The target is a DUF5626 family protein from Lactiplantibacillus, possibly a single domain of it: MCSFTCKARATTHTYSVSEANYSWSASYKVKVVKNKIVKISNVKLHSFTGKIIGYSTAHNAKKATLTIVKSYKIVRTRIRLIATFSHGSLHVKAS

The starting binder is an antibody Fv with these heavy and light variable domains: VH: QVQLQQSGPELVKPGASVKISCKASGYTSTINLISWVKQRPGEGPEWIGRIVLETGETSSTGKFKDKATLTADKSSNTAYIHLSSLTSEDSAVYFCARTDKNGGFAYWGQGTTLTVSS VL: DIQMTQSPASLSASVGEAVTITCRLSENMYKYVAWYQQKQGKSPQLLVYRASRLGEGVPSRFSGSGSGTQFSLKINSLQPEDFGTYYCQHIFREPLTFGGGTKLEIK

Folding the sequences together gives this model.
Amino acid sequence: MCSFTCKARATTHTYSVSEANYSWSASYKVKVVKNKIVKISNVKLHSFTGKIIGYSTAHNAKKATLTIVKSYKIVRTRIRLIATFSHGSLHVKAS
Amino acid sequence: QVQLQQSGPELVKPGASVKISCKASGYTSTINLISWVKQRPGEGPEWIGRIVLETGETSSTGKFKDKATLTADKSSNTAYIHLSSLTSEDSAVYFCARTDKNGGFAYWGQGTTLTVSS
Amino acid sequence: DIQMTQSPASLSASVGEAVTITCRLSENMYKYVAWYQQKQGKSPQLLVYRASRLGEGVPSRFSGSGSGTQFSLKINSLQPEDFGTYYCQHIFREPLTFGGGTKLEIK
């Protein structure tokens, strides 16, 4: 069913980014076309402690960032799940 | 060393209620997130829900929504599960467990055997 | 709900053999699966978390692998103390469901 609307798949890759710990888990997808990040999609968030009160995404050609704001007691915490694309591979870091 | 100490075995009649305790002790640098797990004889573990000891915040499965109530006493680092309207189907070993900072249940209580017998 | 199918349900093997236990899930859990050993009458003990990382004090003959929807626990060179029941569990989102178990008997 790809014969009339397909585009060349050899230059397009979709990566899954995920992280989890005792307090939260999150995932999103990163679309890469010709070694450039073009889209973030399919954001899923789960909180095991406190509440997620918001999130945002941002990207440039080499870096995708999901920023999560959680509230726990009276403290707000900003969590970043960062995907960096370099040398044909994606490196994931949470901060 | 993290330790979870549970209250002793319970023998009760159908229709009764029971409260099982789980006292957390030992050093930890993470939030005390306590899960409760049911295991009937010959069956696998079944996750009931969890509670954050520091806030009393809970989450549980829909199956246990009307059966189990999770509470905590922050001052004593103790989690509780209250099981109501007991039937023979509630006869099981009940465990408390604590998630390690990287996930997985690394610390378990010794288990509390509940026998519901007419 | 995430369905978890653990296989085989039971298994017999001799000391010194290697065995592999598999857990299949109906949804992608990325790498967030844990494995436990449970001896009769005792609490489960964590063997593996995040698919492949050994818990503290776990002998190196245990190893985990997999990602996505299929995960495996391998025990190399079985020892007499390895008999018991083994469970997988996903830990990415609630409910934190366990597999049905694999009973391992040592010949």

Residues are numbered sequentially along each chain, not by an antibody convention. Every structure and every verdict on binding comes from computation rather than measurement.

The site spans strands and loops of the target. The light chain covers mainly strand residues, including target S16, S18, E19, A20, S25, S27 and H46, while the heavy chain reaches target Y72 and the loop residues Y22, T49, G50 and K73. Both chains meet target F48. Each design is compared with the current lead, initially the starting Fv.

Incorporating light R93V is predicted to reduce affinity sharply. In CDR-L3, the arginine lies against target H46, and with valine no reliable complex is obtained. A short, branched side chain may lack the reach to cover the histidine.

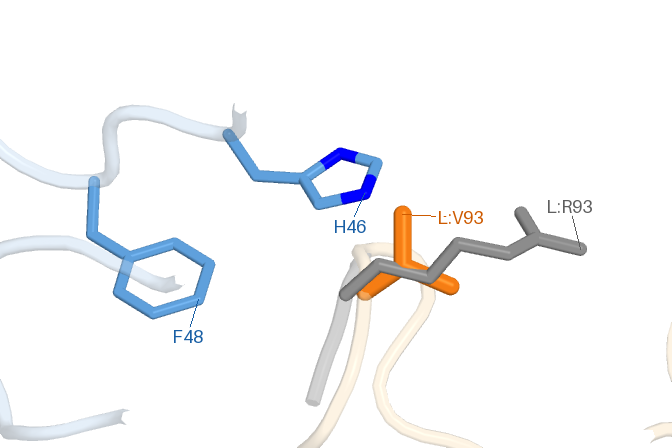
Light R93V, overlaid on the earlier pose, near target H46 and F48, with the old side chain gray, the new one orange and the target's residues blue. Each close-up shows one of several predicted models, with close polar atoms joined by dashes; a bond that most other predictions lack is treated as absent in the text.

Relative to the current lead, a design with heavy R50F and T55I probably binds far worse. In CDR-H2, heavy R50 rests on target F48 and hydrogen bonds to its backbone, while heavy T55 touches target Y72 and K73. Phenylalanine cannot donate that bond, but the variant has no dependable pose, and either replacement could be responsible.

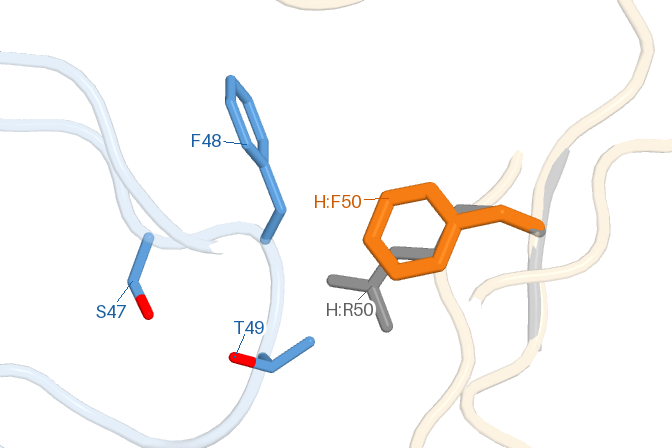
Heavy R50F, overlaid on the earlier pose, beside target S47, F48 and T49.

Here heavy E54D, heavy K101R and light Y30I are examined. Predicted binding is greatly diminished, and the placement of the Fv becomes uncertain. In the lead, heavy E54 only grazes target Y72 and K73, and heavy K101 lies on target Y22, hydrogen bonding backbone to backbone. Light Y30 covers target S16, S18 and S27 and hydrogen bonds to the last. Both heavy replacements preserve charge, whereas isoleucine removes a ring and a hydroxyl, but their effects cannot be separated.

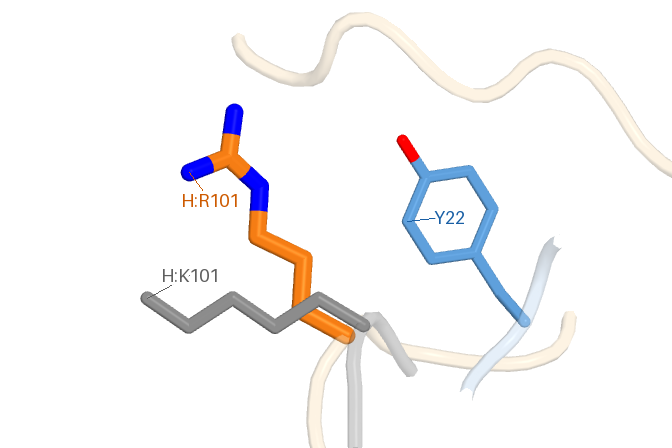
Heavy K101R, overlaid on the earlier pose, next to target Y22.

Applied alone, heavy E54F is predicted to be highly detrimental, leaving no credible pose. The glancing contact of this CDR-H2 glutamate with target Y72 and K73 does not explain so large an effect. The acid may complement the lysine at a distance, or the position may not tolerate a bulky ring.

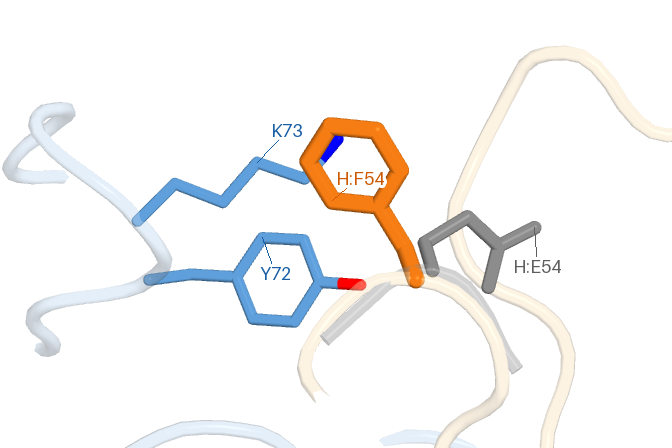
Heavy E54F, overlaid on the earlier pose, near target Y72 and K73.

Once light Y32S is in the sequence, affinity is expected to be much lower. This CDR-L1 tyrosine lies along target S18, E19 and A20 and hydrogen bonds to their backbone. Serine retains a hydroxyl but presumably cannot span the same surface, and no convincing complex forms.

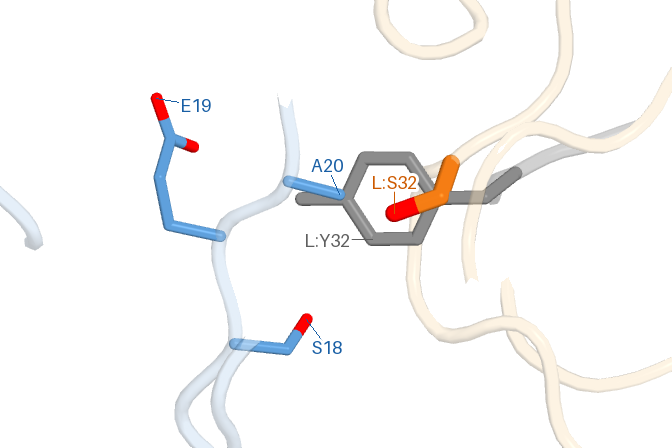
Light Y32S with target S18, E19 and A20.

Incorporating heavy E57D and light Y32A is predicted to weaken binding severely, with no settled pose. Heavy E57, in CDR-H2, touches target G50 and hydrogen bonds to its backbone, which a shorter aspartate may not reach. Alanine, like serine, strips the ring from target S18 to A20, and that might suffice to explain the loss.

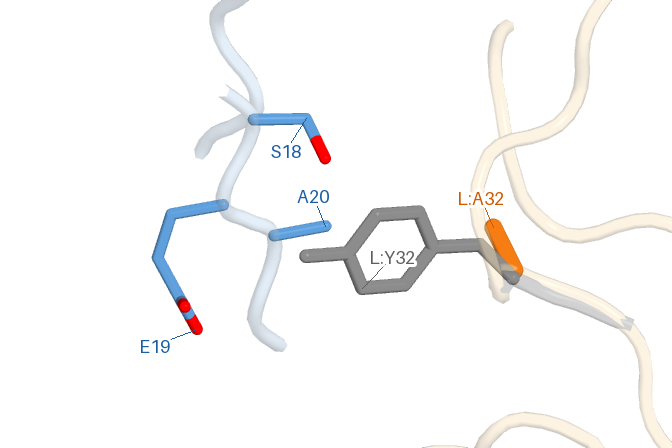
Light Y32A, overlaid on the earlier pose, facing target S18, E19 and A20.

Relative to the lead, heavy T99I with light Y30W and F92R probably binds far worse. Heavy T99 ordinarily touches target Y22, and light Y30 covers the strand serines. Light F92 sits against target A20, S25, A26 and H46, with its backbone hydrogen bonded to S25. Arginine brings charge to this patch and tryptophan adds bulk nearby, but without a trustworthy pose the cause remains open.

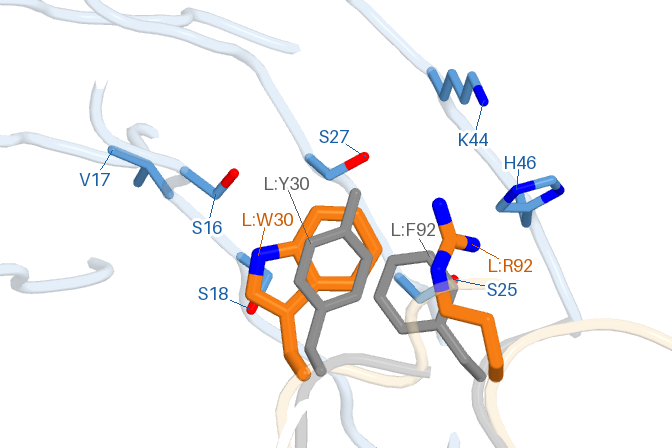
Light F92R and Y30W, overlaid on the earlier pose, among target S16, V17, S18, S25, S27, K44 and H46.

Here heavy T55D is examined with light I91S. Modelled binding is strongly diminished, and the complex is poorly defined. Aspartate places an acid where threonine meets target Y72 and K73, while serine shrinks a CDR-L3 residue that merely brushes target F48. The pair alone does not reveal which matters.

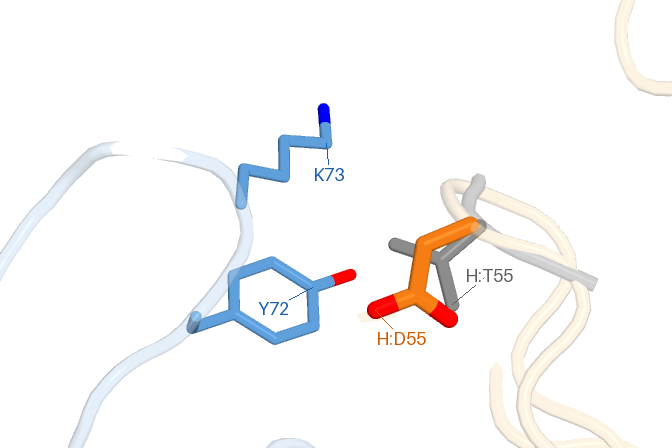
Heavy T55D, overlaid on the earlier pose, beside target Y72 and K73.

Applied by itself, heavy T55D is predicted to be beneficial. Aspartate keeps the contacts with target Y72 and K73 and adds a hydrogen bond to the tyrosine, and its charge plausibly suits the lysine. Elsewhere, light Y32 gains a hydrogen bond to target S18, although some heavy chain packing on target Y22 and Y72 is lost. The previous loss therefore points to light I91S, perhaps because isoleucine supports the shape of its loop. Heavy T55D is carried forward into the new lead.

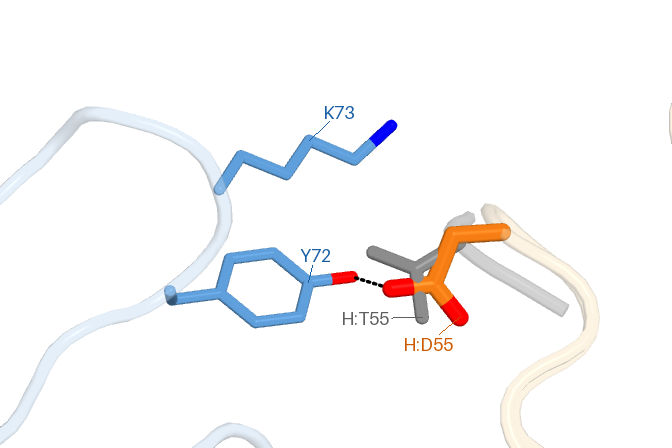
Heavy T55D with target Y72 and K73.

Once heavy T30L and light Y32F are added, predicted affinity is higher. Leucine, in CDR-H1, offers target Y22 a larger nonpolar surface than threonine does. Phenylalanine gives up the tyrosine's hydrogen bonds yet still covers target S18, E19 and A20. Heavy D55 also loses its bond to target Y72. Neither replacement can be credited alone, but set against serine and alanine, the result suggests that the ring at light 32 matters more than the hydroxyl. Both join the lead.

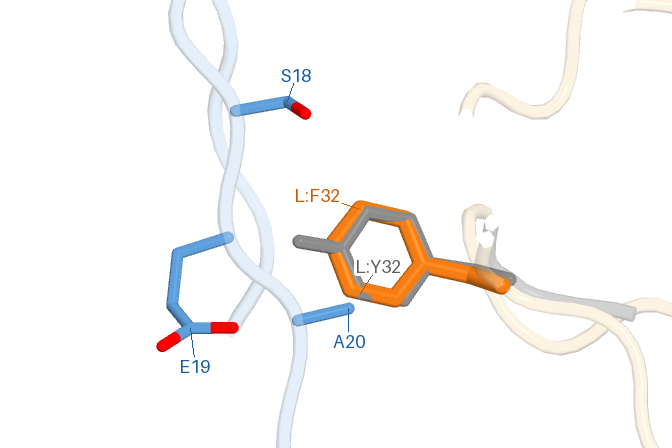
Light Y32F against target S18, E19 and A20.

Incorporating heavy R50W and light F32L is expected to reduce affinity steeply, and yields no reliable pose. Tryptophan is unlikely to reproduce the arginine's bond to the target F48 backbone, and leucine, though nonpolar, has no flat face to lay on target S18 to A20. Either change could account for the result.

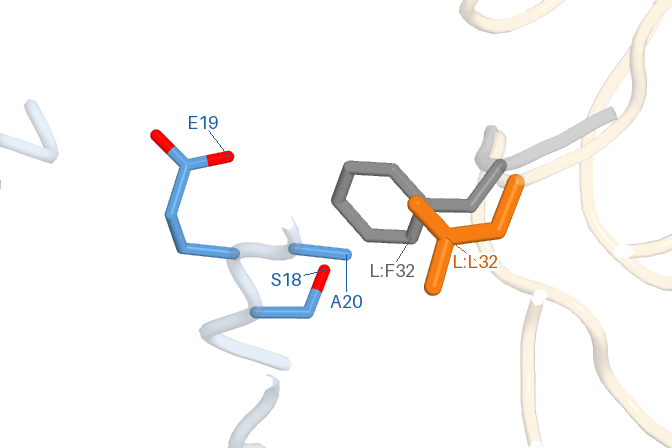
Light F32L, overlaid on the earlier pose, near target S18, E19 and A20.

Relative to the current lead, heavy R50S with G103D probably binds much worse, its position on the target unresolved. Serine is likely too short to reach target F48, and aspartate adds bulk and charge where a CDR-H3 glycine skims target N21 and Y22. Large and small substitutes for heavy R50 have now fared poorly, though always with another replacement.

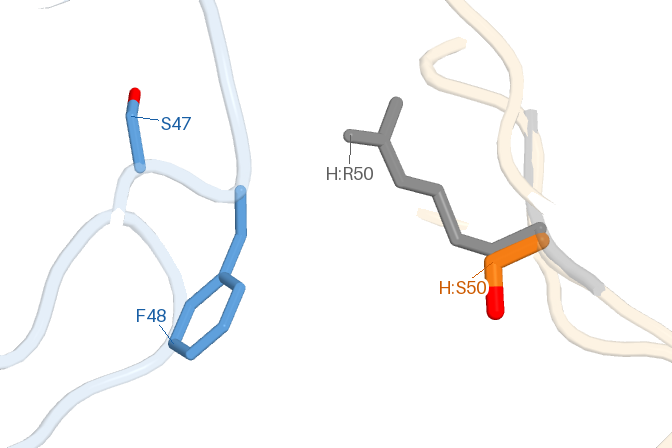
Heavy R50S, overlaid on the earlier pose, beside target S47 and F48.

Here heavy L30K, light F32W and light R93Q are examined. Predicted binding is greatly diminished, although a pose is obtained. Tryptophan still covers target S18 to A20 and hydrogen bonds to S18, and glutamine keeps the contact with target H46. Lysine, however, makes no lasting contact where leucine meets target Y22, and heavy K101 loses its backbone bond to that tyrosine. A looser hold on target Y22 is a possible cause, though heavy I31 gains contact with it and no replacement is isolated.

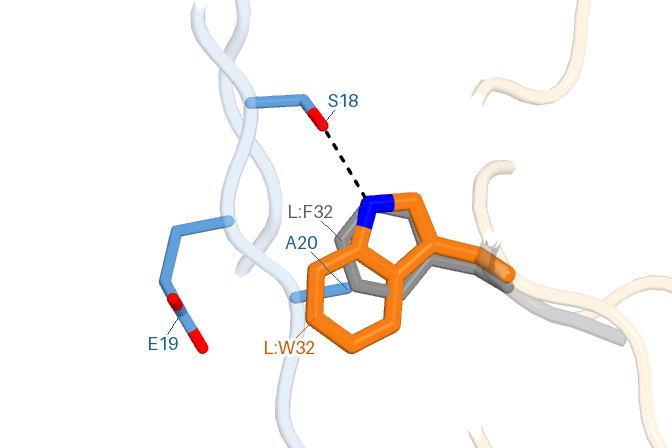
Light F32W with target S18, E19 and A20.

Applied together, heavy I31P, heavy V52I and light L96F are predicted to be beneficial. Proline rests on target Y22, whereas heavy I31 touches target T49 and Y72. Isoleucine at heavy 52 settles against target T49, which valine only grazes. Light F96 reaches target F48, where leucine has no steady contact. Heavy L33 also meets target Y22 and T49, and heavy D55 recovers its bond to target Y72, while heavy R50 loses its packing on target F48 but keeps the backbone bond. Fuller nonpolar packing plausibly explains the shared gain, and all three replacements enter the lead.

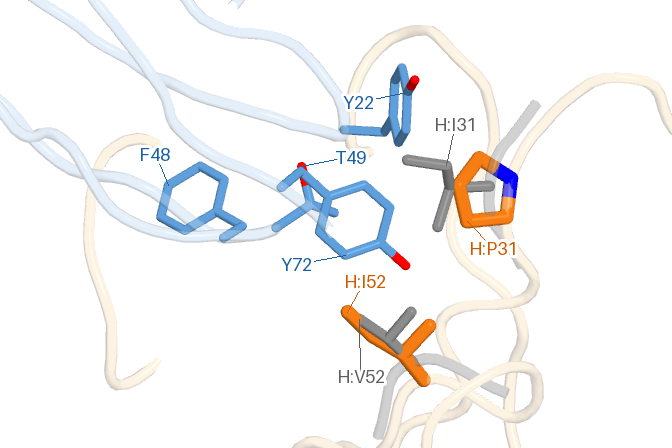
Heavy V52I and I31P among target Y22, F48, T49 and Y72.

Once light Y30F is in the sequence, predicted affinity is essentially unchanged. The ring still covers target S16, S18 and S27, so the lost hydrogen bond to S27 appears to contribute little. The lead keeps its tyrosine.

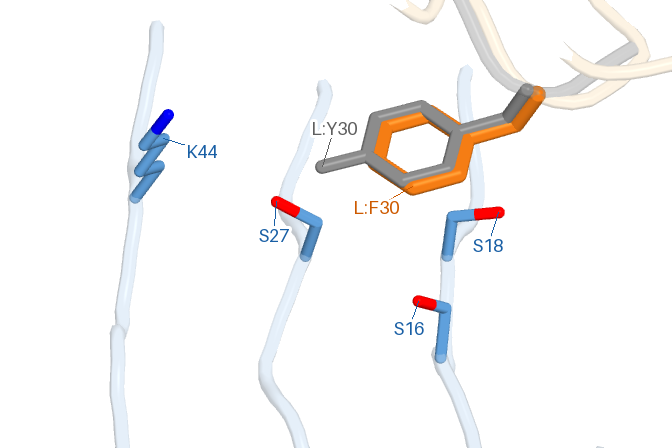
Light Y30F near target S16, S18, S27 and K44.

The best design overall carries heavy T30L, I31P, V52I and T55D with light Y32F and L96F. Its interface is modelled with confidence, and it is predicted to bind far better than the starting Fv: VH: QVQLQQSGPELVKPGASVKISCKASGYTSLPNLISWVKQRPGEGPEWIGRIILEDGETSSTGKFKDKATLTADKSSNTAYIHLSSLTSEDSAVYFCARTDKNGGFAYWGQGTTLTVSS VL: DIQMTQSPASLSASVGEAVTITCRLSENMYKFVAWYQQKQGKSPQLLVYRASRLGEGVPSRFSGSGSGTQFSLKINSLQPEDFGTYYCQHIFREPFTFGGGTKLEIK

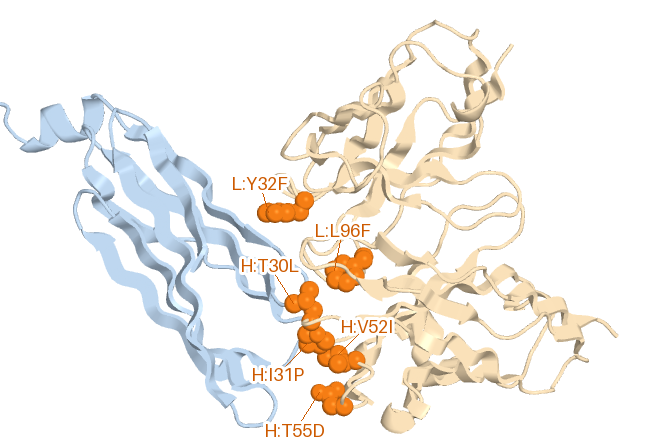
The final complex, with the target pale blue, the binder pale orange and side chains that differ from the start as orange spheres.

Against this target, the predictions favor aromatic rings laid across the strands at light 30, 32 and 92, with the hydroxyls at 30 and 32 apparently dispensable. They favor nonpolar side chains around target Y22, F48 and T49, supplied as a group by heavy L30, P31, L33 and I52 and light F96, and an aspartate at heavy 55 beside target Y72 and K73. The best design also retains polar anchors: heavy R50, E57 and K101 bond to the target backbone at F48, G50 and Y22, and light R50, never varied, forms a salt bridge with target E19.

The clearest things to avoid are serine in place of the ring at light 32, valine at light 93 where arginine covers target H46, phenylalanine at heavy 54 and serine at light 91. The last two show that residues with little target contact can still matter. Replacing heavy R50 or light F92, or putting lysine at heavy 30, is also disfavored, though only on evidence from combined replacements.